The target is an SMI1/KNR4 family protein from Pseudomonadota.

Target sequence: MIERDELMKRFQINNPARSSEVDDVSSKIFIPNDYLSFLRVSNGLSSLGRISLLEVEDLFERNVDYEVGEYLPGYLMIGDDGGGVAILMDKHGLIFENDMGTMMQETMVKSAESLEQLLIDFNGLTVSER

Starting minibinder: SPRREHRRKLRDLRKRFRKRARIFIRYRAKRNPDASEREIKRAMEGMLERFEEKLEILKEKFRRERRRR

Here is the predicted structure of the unmutated complex.
């Protein structure tokens, strides 16, 4: 579990997601356990010049918009860097990056072993920034 | 035919890119209505540049596949 205090040092965070909203969205799209755990710590997050992670109420729309279920089965888009790079998580909690203009298997890049590694160890930086 | 299939895939990728670019702009405007037009333009130019590079790589891959017997 990612410590709330460690996130607050690095990012702008939110109150935990409401359980009713998590349950509602989970009925419409699969959310990996590691992202569910994150939402119980913070309902998304943001940063200056680094990544933003999606609030629970945006998960369904954003993944439908980019047709993630069709073109990248097994992944959930959980955020982006503001510059056209999507952040994705698989069912095991591994973190990937993809170009939002392509969003195809061939442009997927492994980013981190976990959301904790991305946020704490890598300070929310994408592969190209580190 | 391989050539016809490859043309279809390229056309579909361009169509998807245009859709995604529109969605990206709309979401940036919704999420941060004060975001500078310069920042959005720079991000879009980057996305287009990367897309064109990847498209050229894919076109060359398709050419190589078509030359095999």
């Amino acid at each position: 579990m990612i410590e709330r205090d460690e996130l607050m040092k690095r990012f702008q965070i939110n109150n935990p997601a409401r359980s009713s909203e998590v349950d509602d969205v989970s009925s419409k799209i699969f959310i990996p356990n590691d992202y569910l755990s994150f939402l119980r710590v913070s309902n998304g997050l943001s940063s200056l010049g680094r990544i933003s992670l999606l609030e629970v109420e945006d998960l369904f729309e954003r993944n439908v918009d980019y047709e993630v279920g069709e073109y990248l089965p097994g992944y959930l888009m959980i955020g982006d860097d503001g510059g056209g790079v999507a952040i994705l998580m698989d069912k095991h909690g591994l973190i990937f990056e993809n170009d939002m203009g392509t969003m195809m298997q061939e442009t997927m890049v492994k980013s981190a072993e976990s959301l904790e590694q991305l946020l704490i160890d890598f300070n929310g930086l994408t592969v190209s920034e580190r | 035919s391989p050539r016809r299939e490859h043309r279809r895939k390229l056309r579909d990728l361009r169509k998807r890119f245009r859709k995604r670019a529109r969605i990206f702009i709309r979401y940036r405007a919704k999420r941060n209505p004060d975001a500078s037009e310069r920042e959005i333009k720079r991000a879009m130019e980057g996305m287009l540049e990367r897309f064109e590079e990847k498209l050229e790589i894919l076109k060359e891959k398709f050419r190589r596949e078509r030359r095999r017997r």

All structures and changes in binding described here are predicted by computation; none has been measured in a laboratory.

## Variant 1: R16K, Y27H

Together, R16K and Y27H are predicted to strengthen binding. Both sit in the binder's first helix. Tyr27 simply rests against target Arg62, whereas His27 also hydrogen-bonds to it and to target Asp65, so a small polar ring may suit this charged patch. Lys16 trades a hydrogen bond to the backbone of target Thr102 for one to target Tyr71. Both mutations are kept.

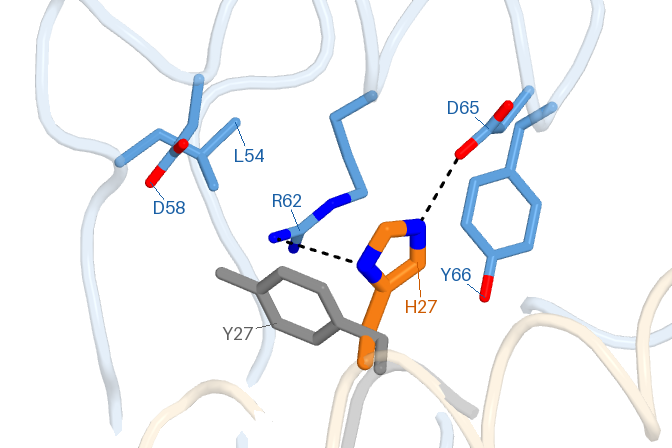
Y27H near target Arg62 and Asp65, with the old side chain in gray, the new one in orange and target residues in blue. Only one of the repeated predictions is pictured each time, with dashes for its possible hydrogen bonds; only those that persist from model to model count as bonds in the text.

## Variant 2: R20N, A35I, M47F

Adding R20N, A35I and M47F is expected to enhance affinity. Binder Arg20 hydrogen-bonds to the target backbone at Thr102; the shorter Asn20 bonds at Met100 and Gly101 instead. On the second helix, Phe47 retains methionine's contacts with target Gly84 and Met100 and adds Gly101. Glycines leave the backbone exposed, which plausibly suits both an amide and a flat ring. Binder loop position 35 makes no lasting contact either way. All three mutations carry forward.

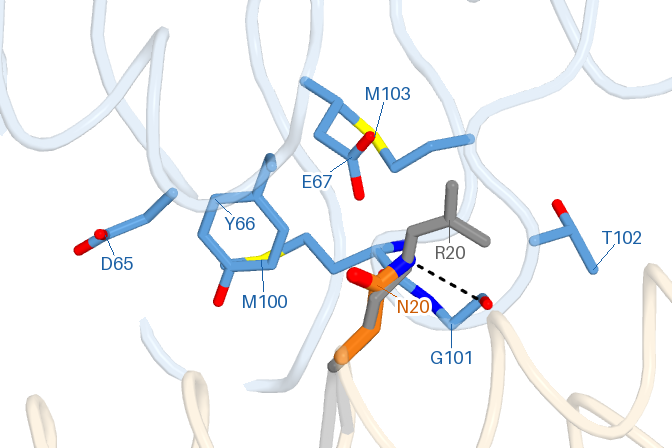
R20N beside target Tyr66, Met100, Gly101 and Thr102.

## Variant 3: K16P, F51D, K61E

With K16P, F51D and K61E, the modelled interaction gets much weaker. The binder shifts, and Pro16 loses lysine's hydrogen bonds to the target backbone at Thr102 and Met103; proline may also distort the helix. Asp51 gives up packing against target Thr102, and Glu61 loses a salt bridge to target Glu106. The mutations are dropped.

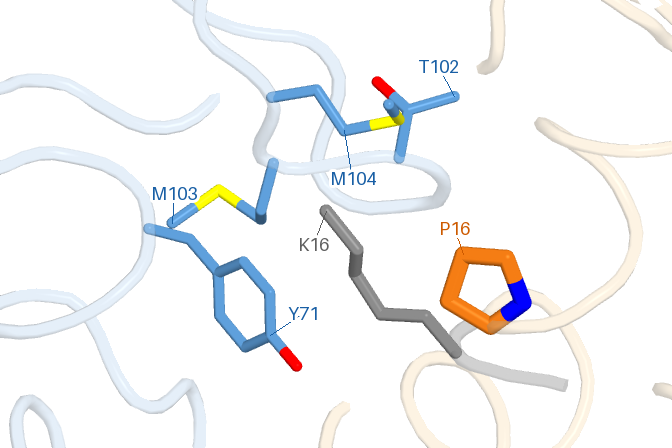
K16P with target Tyr71, Thr102 and Met103.

## Variant 4: L13M, N20F, I23A

The variant carrying L13M, N20F and I23A is predicted to bind more weakly and is set aside. Binder Phe20 touches more of the target than asparagine does, but cannot make its hydrogen bonds, which may matter more than added bulk. Ala23 offers target Asp65 and Tyr66 less surface than isoleucine, and Met13 loses contact with target Thr102.

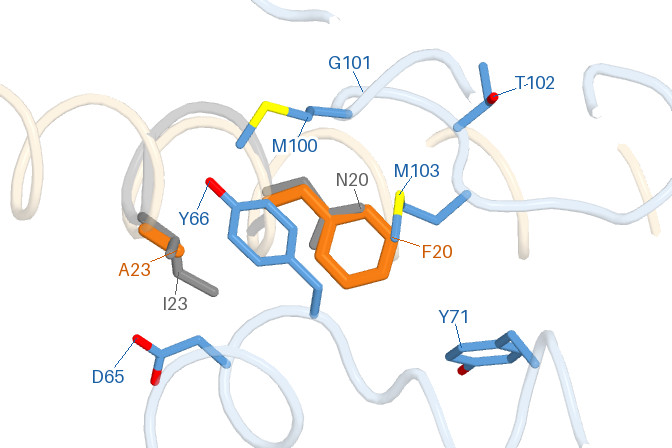
N20F and I23A near target Asp65, Tyr66, Met100 and Gly101.

## Variant 5: K19R, R31A, F51V

K19R, R31A and F51V are expected to reduce affinity sharply, so none is kept. Arg19 preserves lysine's links to target Asp65 and Glu67. The likelier costs lie elsewhere: Ala31 loses a salt bridge to target Asp80, and Val51 scarcely reaches target Thr102, where the phenylalanine ring rested.

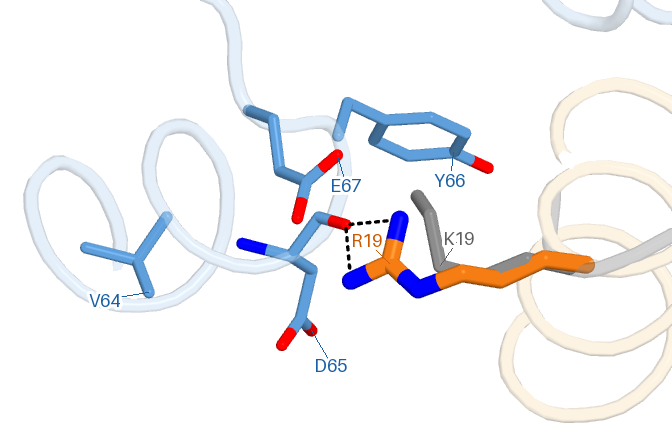
K19R alongside target Asp65 and Glu67.

## Variant 6: N20L, I23N, F24Y

Combining N20L, I23N and F24Y is predicted to weaken binding greatly. Binder Leu20 is close to asparagine in size but lacks the amide that bonds to the target backbone. Asn23 and Tyr24 gain hydrogen bonds to that backbone at Asp65 and Gly82, respectively, yet these may not repay the cost of burying polar groups. The best design so far stands.

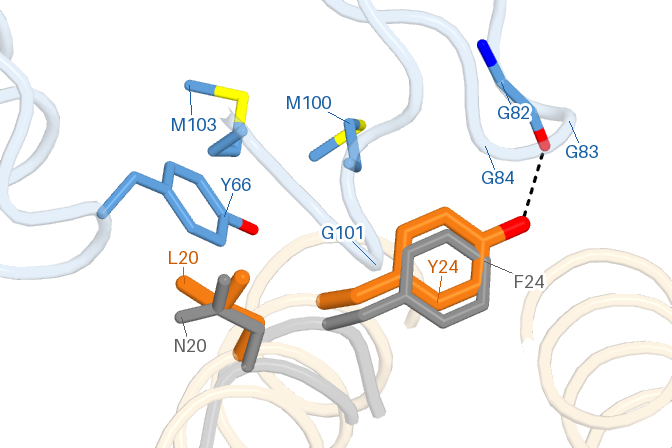
N20L and F24Y among target Tyr66, Gly82, Met100 and Gly101.

## Variant 7: L13I, F17G, N32Y

After L13I, F17G and N32Y, the modelled interaction gets stronger. The direct contacts do not explain why: Ile13 keeps target Met104 but loses Thr102, Gly17 only grazes target Gly101, and binder loop position 32 still has no stable partner. Removing the ring at 17 may let its neighbours settle, since binder Phe51 now meets target Gly101. This becomes the best design so far.

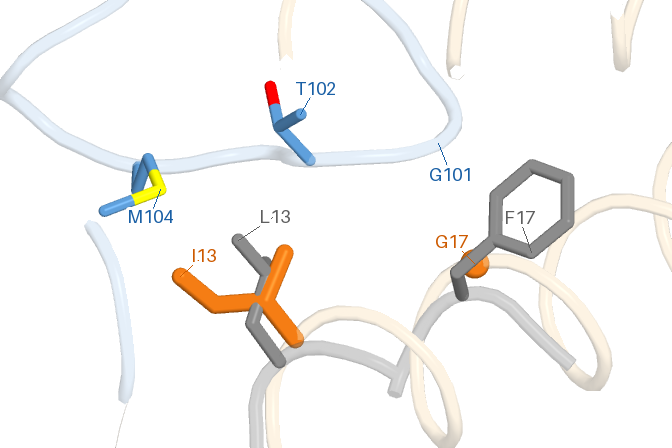
L13I and F17G near target Gly101, Thr102 and Met104.

## Variant 8: F24Y, R31H, F51W

A binder with F24Y, R31H and F51W is predicted to bind far more weakly. Tyr24 hydrogen-bonds to the backbone of target Gly82 but loses phenylalanine's packing there and on Gly83. The bulkier Trp51 loses target Thr102, while binder position 31 remains marginal. Both sites may prefer a plain phenyl ring, and the variant is discarded.

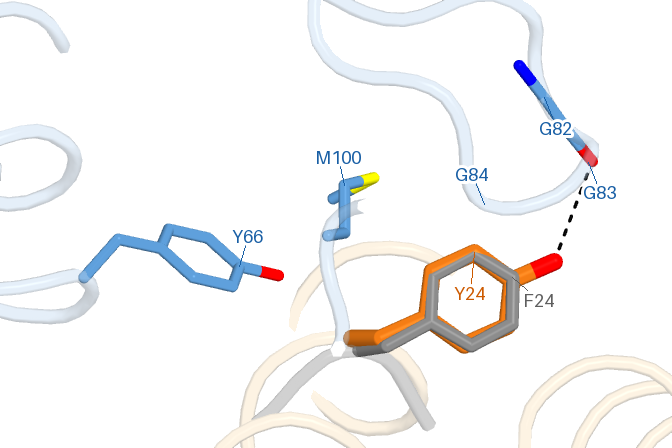
F24Y with target Tyr66, Gly82, Gly83 and Met100.

## Variant 9: G46S, R50N

G46S and R50N leave predicted affinity about the same and are not adopted. Both new side chains, on the second helix, hydrogen-bond to the backbone of target Gly83, while arginine's packing against target Val85 and Asp99 disappears. The gains and losses may cancel.

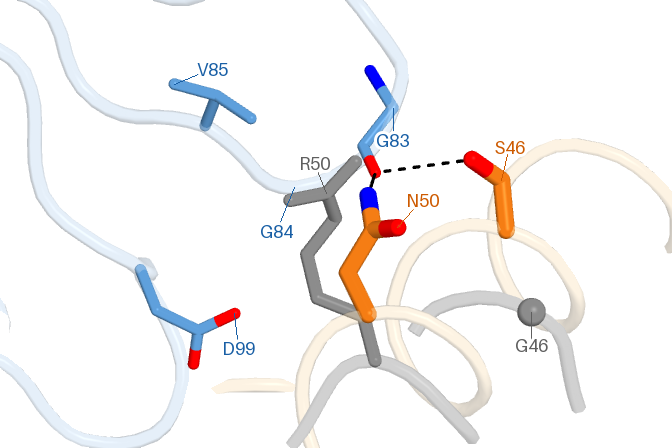
G46S and R50N beside target Gly83, Val85 and Asp99.

## Variant 10: R31Q, K54Q

Little change in binding is expected from R31Q and K54Q. Binder position 31 only brushes the target with either residue. Gln54 lies against target Asp99 just as lysine does, suggesting that this contact needs no positive charge. Neither mutation is retained.

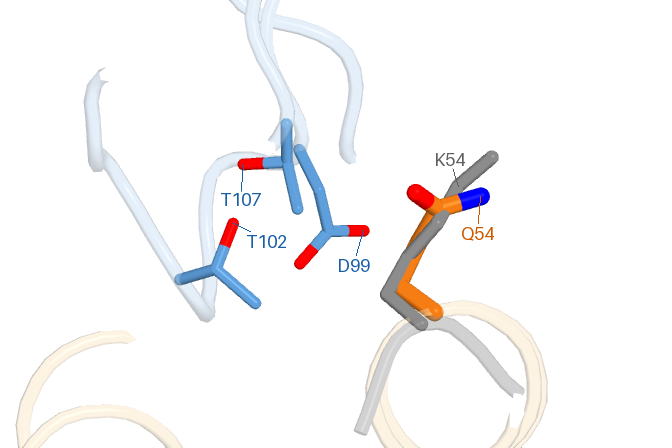
K54Q near target Asp99, Thr102 and Thr107.

## Variant 11: E49A, K54Q

Pairing E49A with K54Q leaves the modelled interaction essentially unchanged. Neither glutamate nor alanine at binder position 49 holds a target contact, and Gln54 again preserves the packing against target Asp99. The best design so far stays in place.

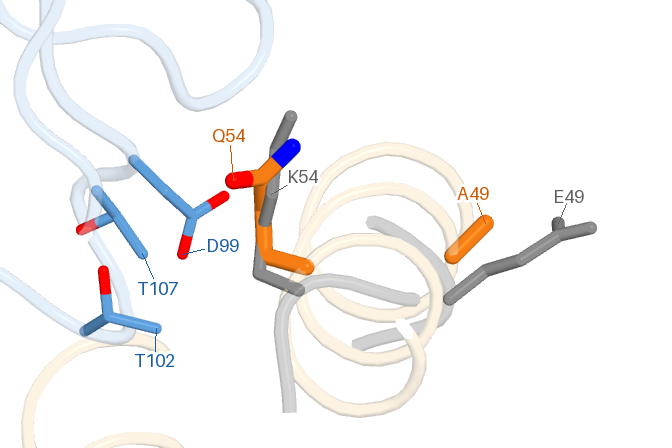
E49A and K54Q with target Asp99, Thr102 and Thr107.

## Variant 12: K9P, I23M, R50Y

K9P, I23M and R50Y are predicted to weaken binding substantially and are rejected. Tyr50 loses arginine's packing against target Val85 and hardly reaches Asp99. Met23 still meets target Asp65 and Tyr66. Binder Lys9 has little contact to lose, but proline there could disrupt the first helix.

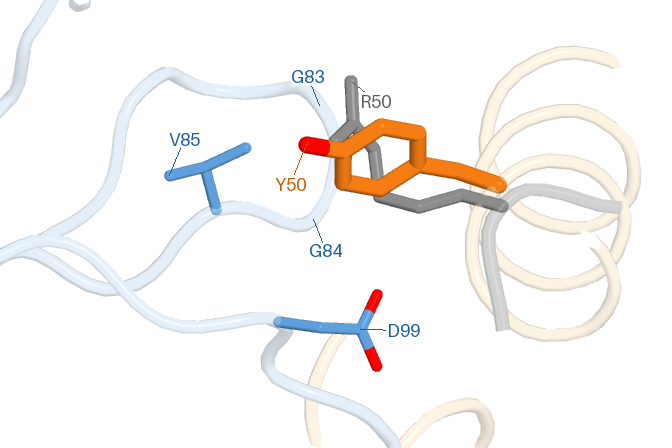
R50Y near target Val85 and Asp99.

## Variant 13: K16N, F24V, L58I

Predicted affinity falls steeply with K16N, F24V and L58I. Asn16 retains lysine's contacts with target Tyr71 and Thr102, so lost packing is the more plausible cause. Val24 no longer covers target Gly82 and Gly83, and Ile58 keeps target Met104 but loses Glu106 and Thr107. None carries forward.

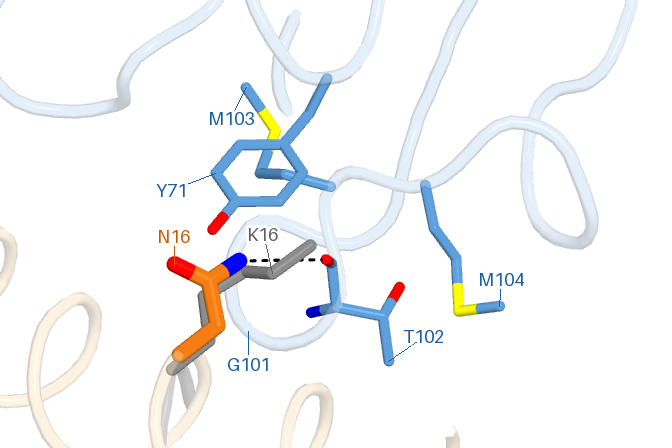
K16N beside target Tyr71 and Thr102.

## Variant 14: K16R, R28I, R31A

With K16R, R28I and R31A, the design is predicted to bind about as tightly as before. Arg16 reproduces lysine's contacts with target Tyr71 and Thr102. Ile28 loses a hydrogen bond to the backbone of target Gly82, apparently at little cost. Binder Arg31 no longer has the salt bridge to target Asp80 that variant 5 removed, which may be why alanine is tolerated here. The mutations are not kept.

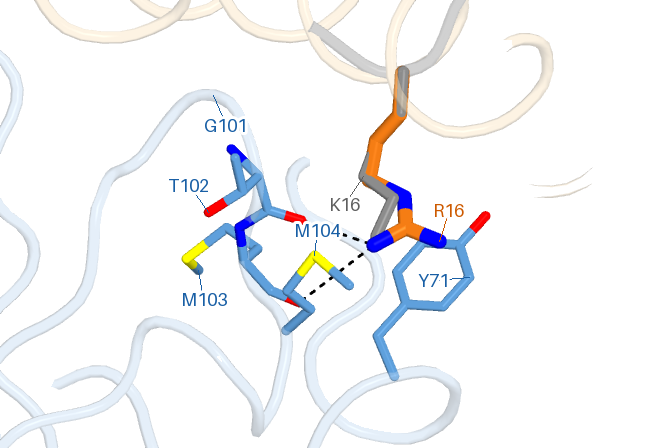
K16R beside target Tyr71 and Thr102.

## Variant 15: R28Y, R31E, Y32N

R28Y, R31E and Y32N have no appreciable effect on expected affinity. Glu31 gains a salt bridge to target Arg62, perhaps offsetting the hydrogen bond to target Gly82 that Tyr28 gives up. Binder position 32 still lacks a lasting contact. The best design so far is unchanged.

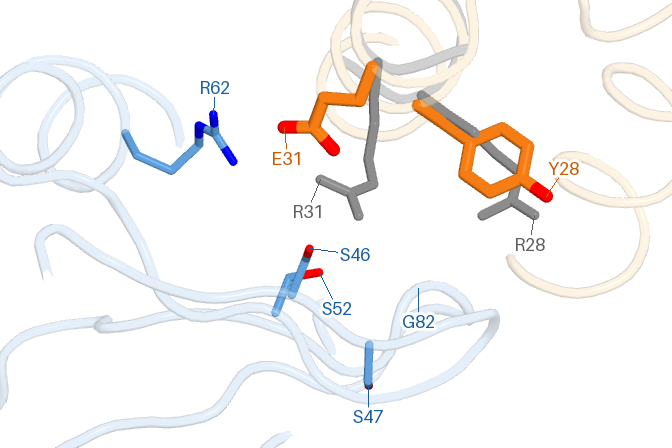
R28Y and R31E with target Arg62 and Gly82.

## Variant 16: I23G, F51W, K61M

The modelled interaction becomes far weaker with I23G, F51W and K61M. Gly23 removes most of the packing against target Asp65 and Tyr66 and may loosen the helix, while Trp51 again loses target Thr102. Met61 gains contact with target Glu106, evidently too little to compensate. All three are dropped.

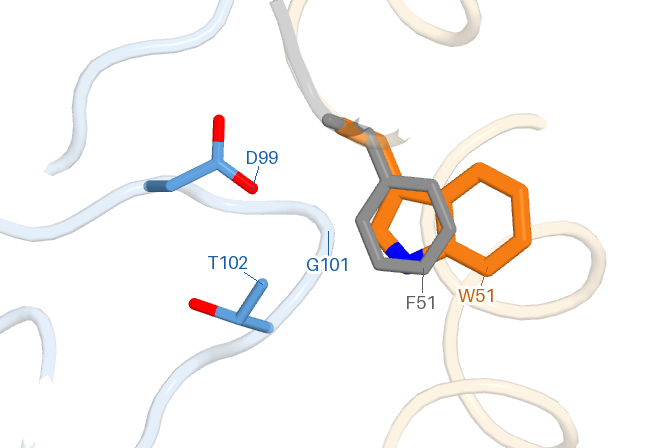
F51W near target Gly101 and Thr102.

## Variant 17: R28Y, F47A, R50L

R28Y, F47A and R50L are expected to reduce affinity and are not adopted. Ala47 loses the ring's packing across target Gly84, Met100 and Gly101. Leu50 exchanges target Val85 and Asp99 for Gly84, and Tyr28 leans on target Gly82 instead of hydrogen-bonding to it. Because earlier variants tolerate changes at binder positions 28 and 50, F47A is the likeliest cause.

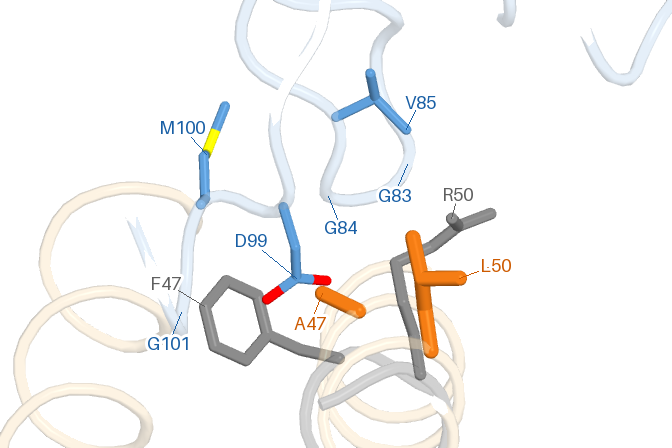
F47A and R50L among target Gly84, Val85, Asp99 and Met100.

## What this target wants from a binder

The best design overall is variant 7, which is predicted to bind much more tightly than the starting binder. It carries L13I, R16K, F17G, R20N, Y27H, N32Y, A35I and M47F.

Final sequence: SPRREHRRKLRDIRKKGRKNARIFIRHRAKRYPDISEREIKRAMEGFLERFEEKLEILKEKFRRERRRR

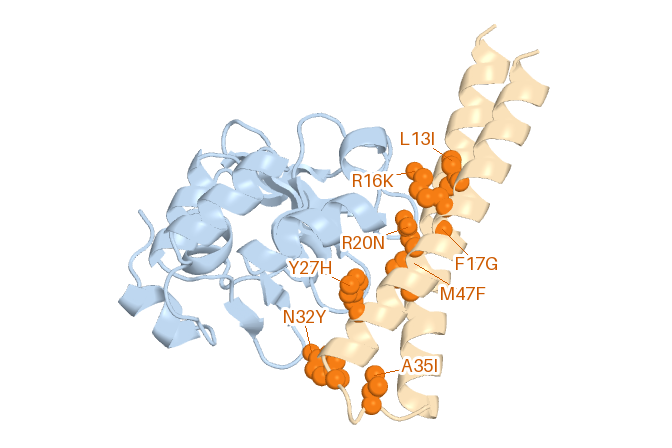
The final complex, with the target in pale blue, the binder in pale orange and side chains that differ from the start as orange spheres.

Every variant combines mutations, so preferences at single positions are inferences. The predictions favor phenylalanine at binder positions 24, 47 and 51, covering the target loops at Gly82–Gly84 and Met100–Thr102. They also favor aliphatic side chains nearby: Ile23 against target Asp65 and Tyr66, and Ile13 and Leu58 against target Met104.

Around this packing, the predictions favor well-placed polar groups. Binder Asn20 bonds to the backbone of target Met100, and His27 to target Arg62 and Asp65. Binder Lys19 and Arg26 pair with target Glu67 and Asp65, and either lysine or arginine fits at binder position 16. Binder positions 28, 31, 49 and 54 appear more forgiving in the final design.

The changes to avoid, as modelled, are proline in the first helix, a hydrophobic replacement for binder Asn20, substitutions at binder Ile23, and any exchange of the three interface phenylalanines, even for another aromatic residue at 24 or 51.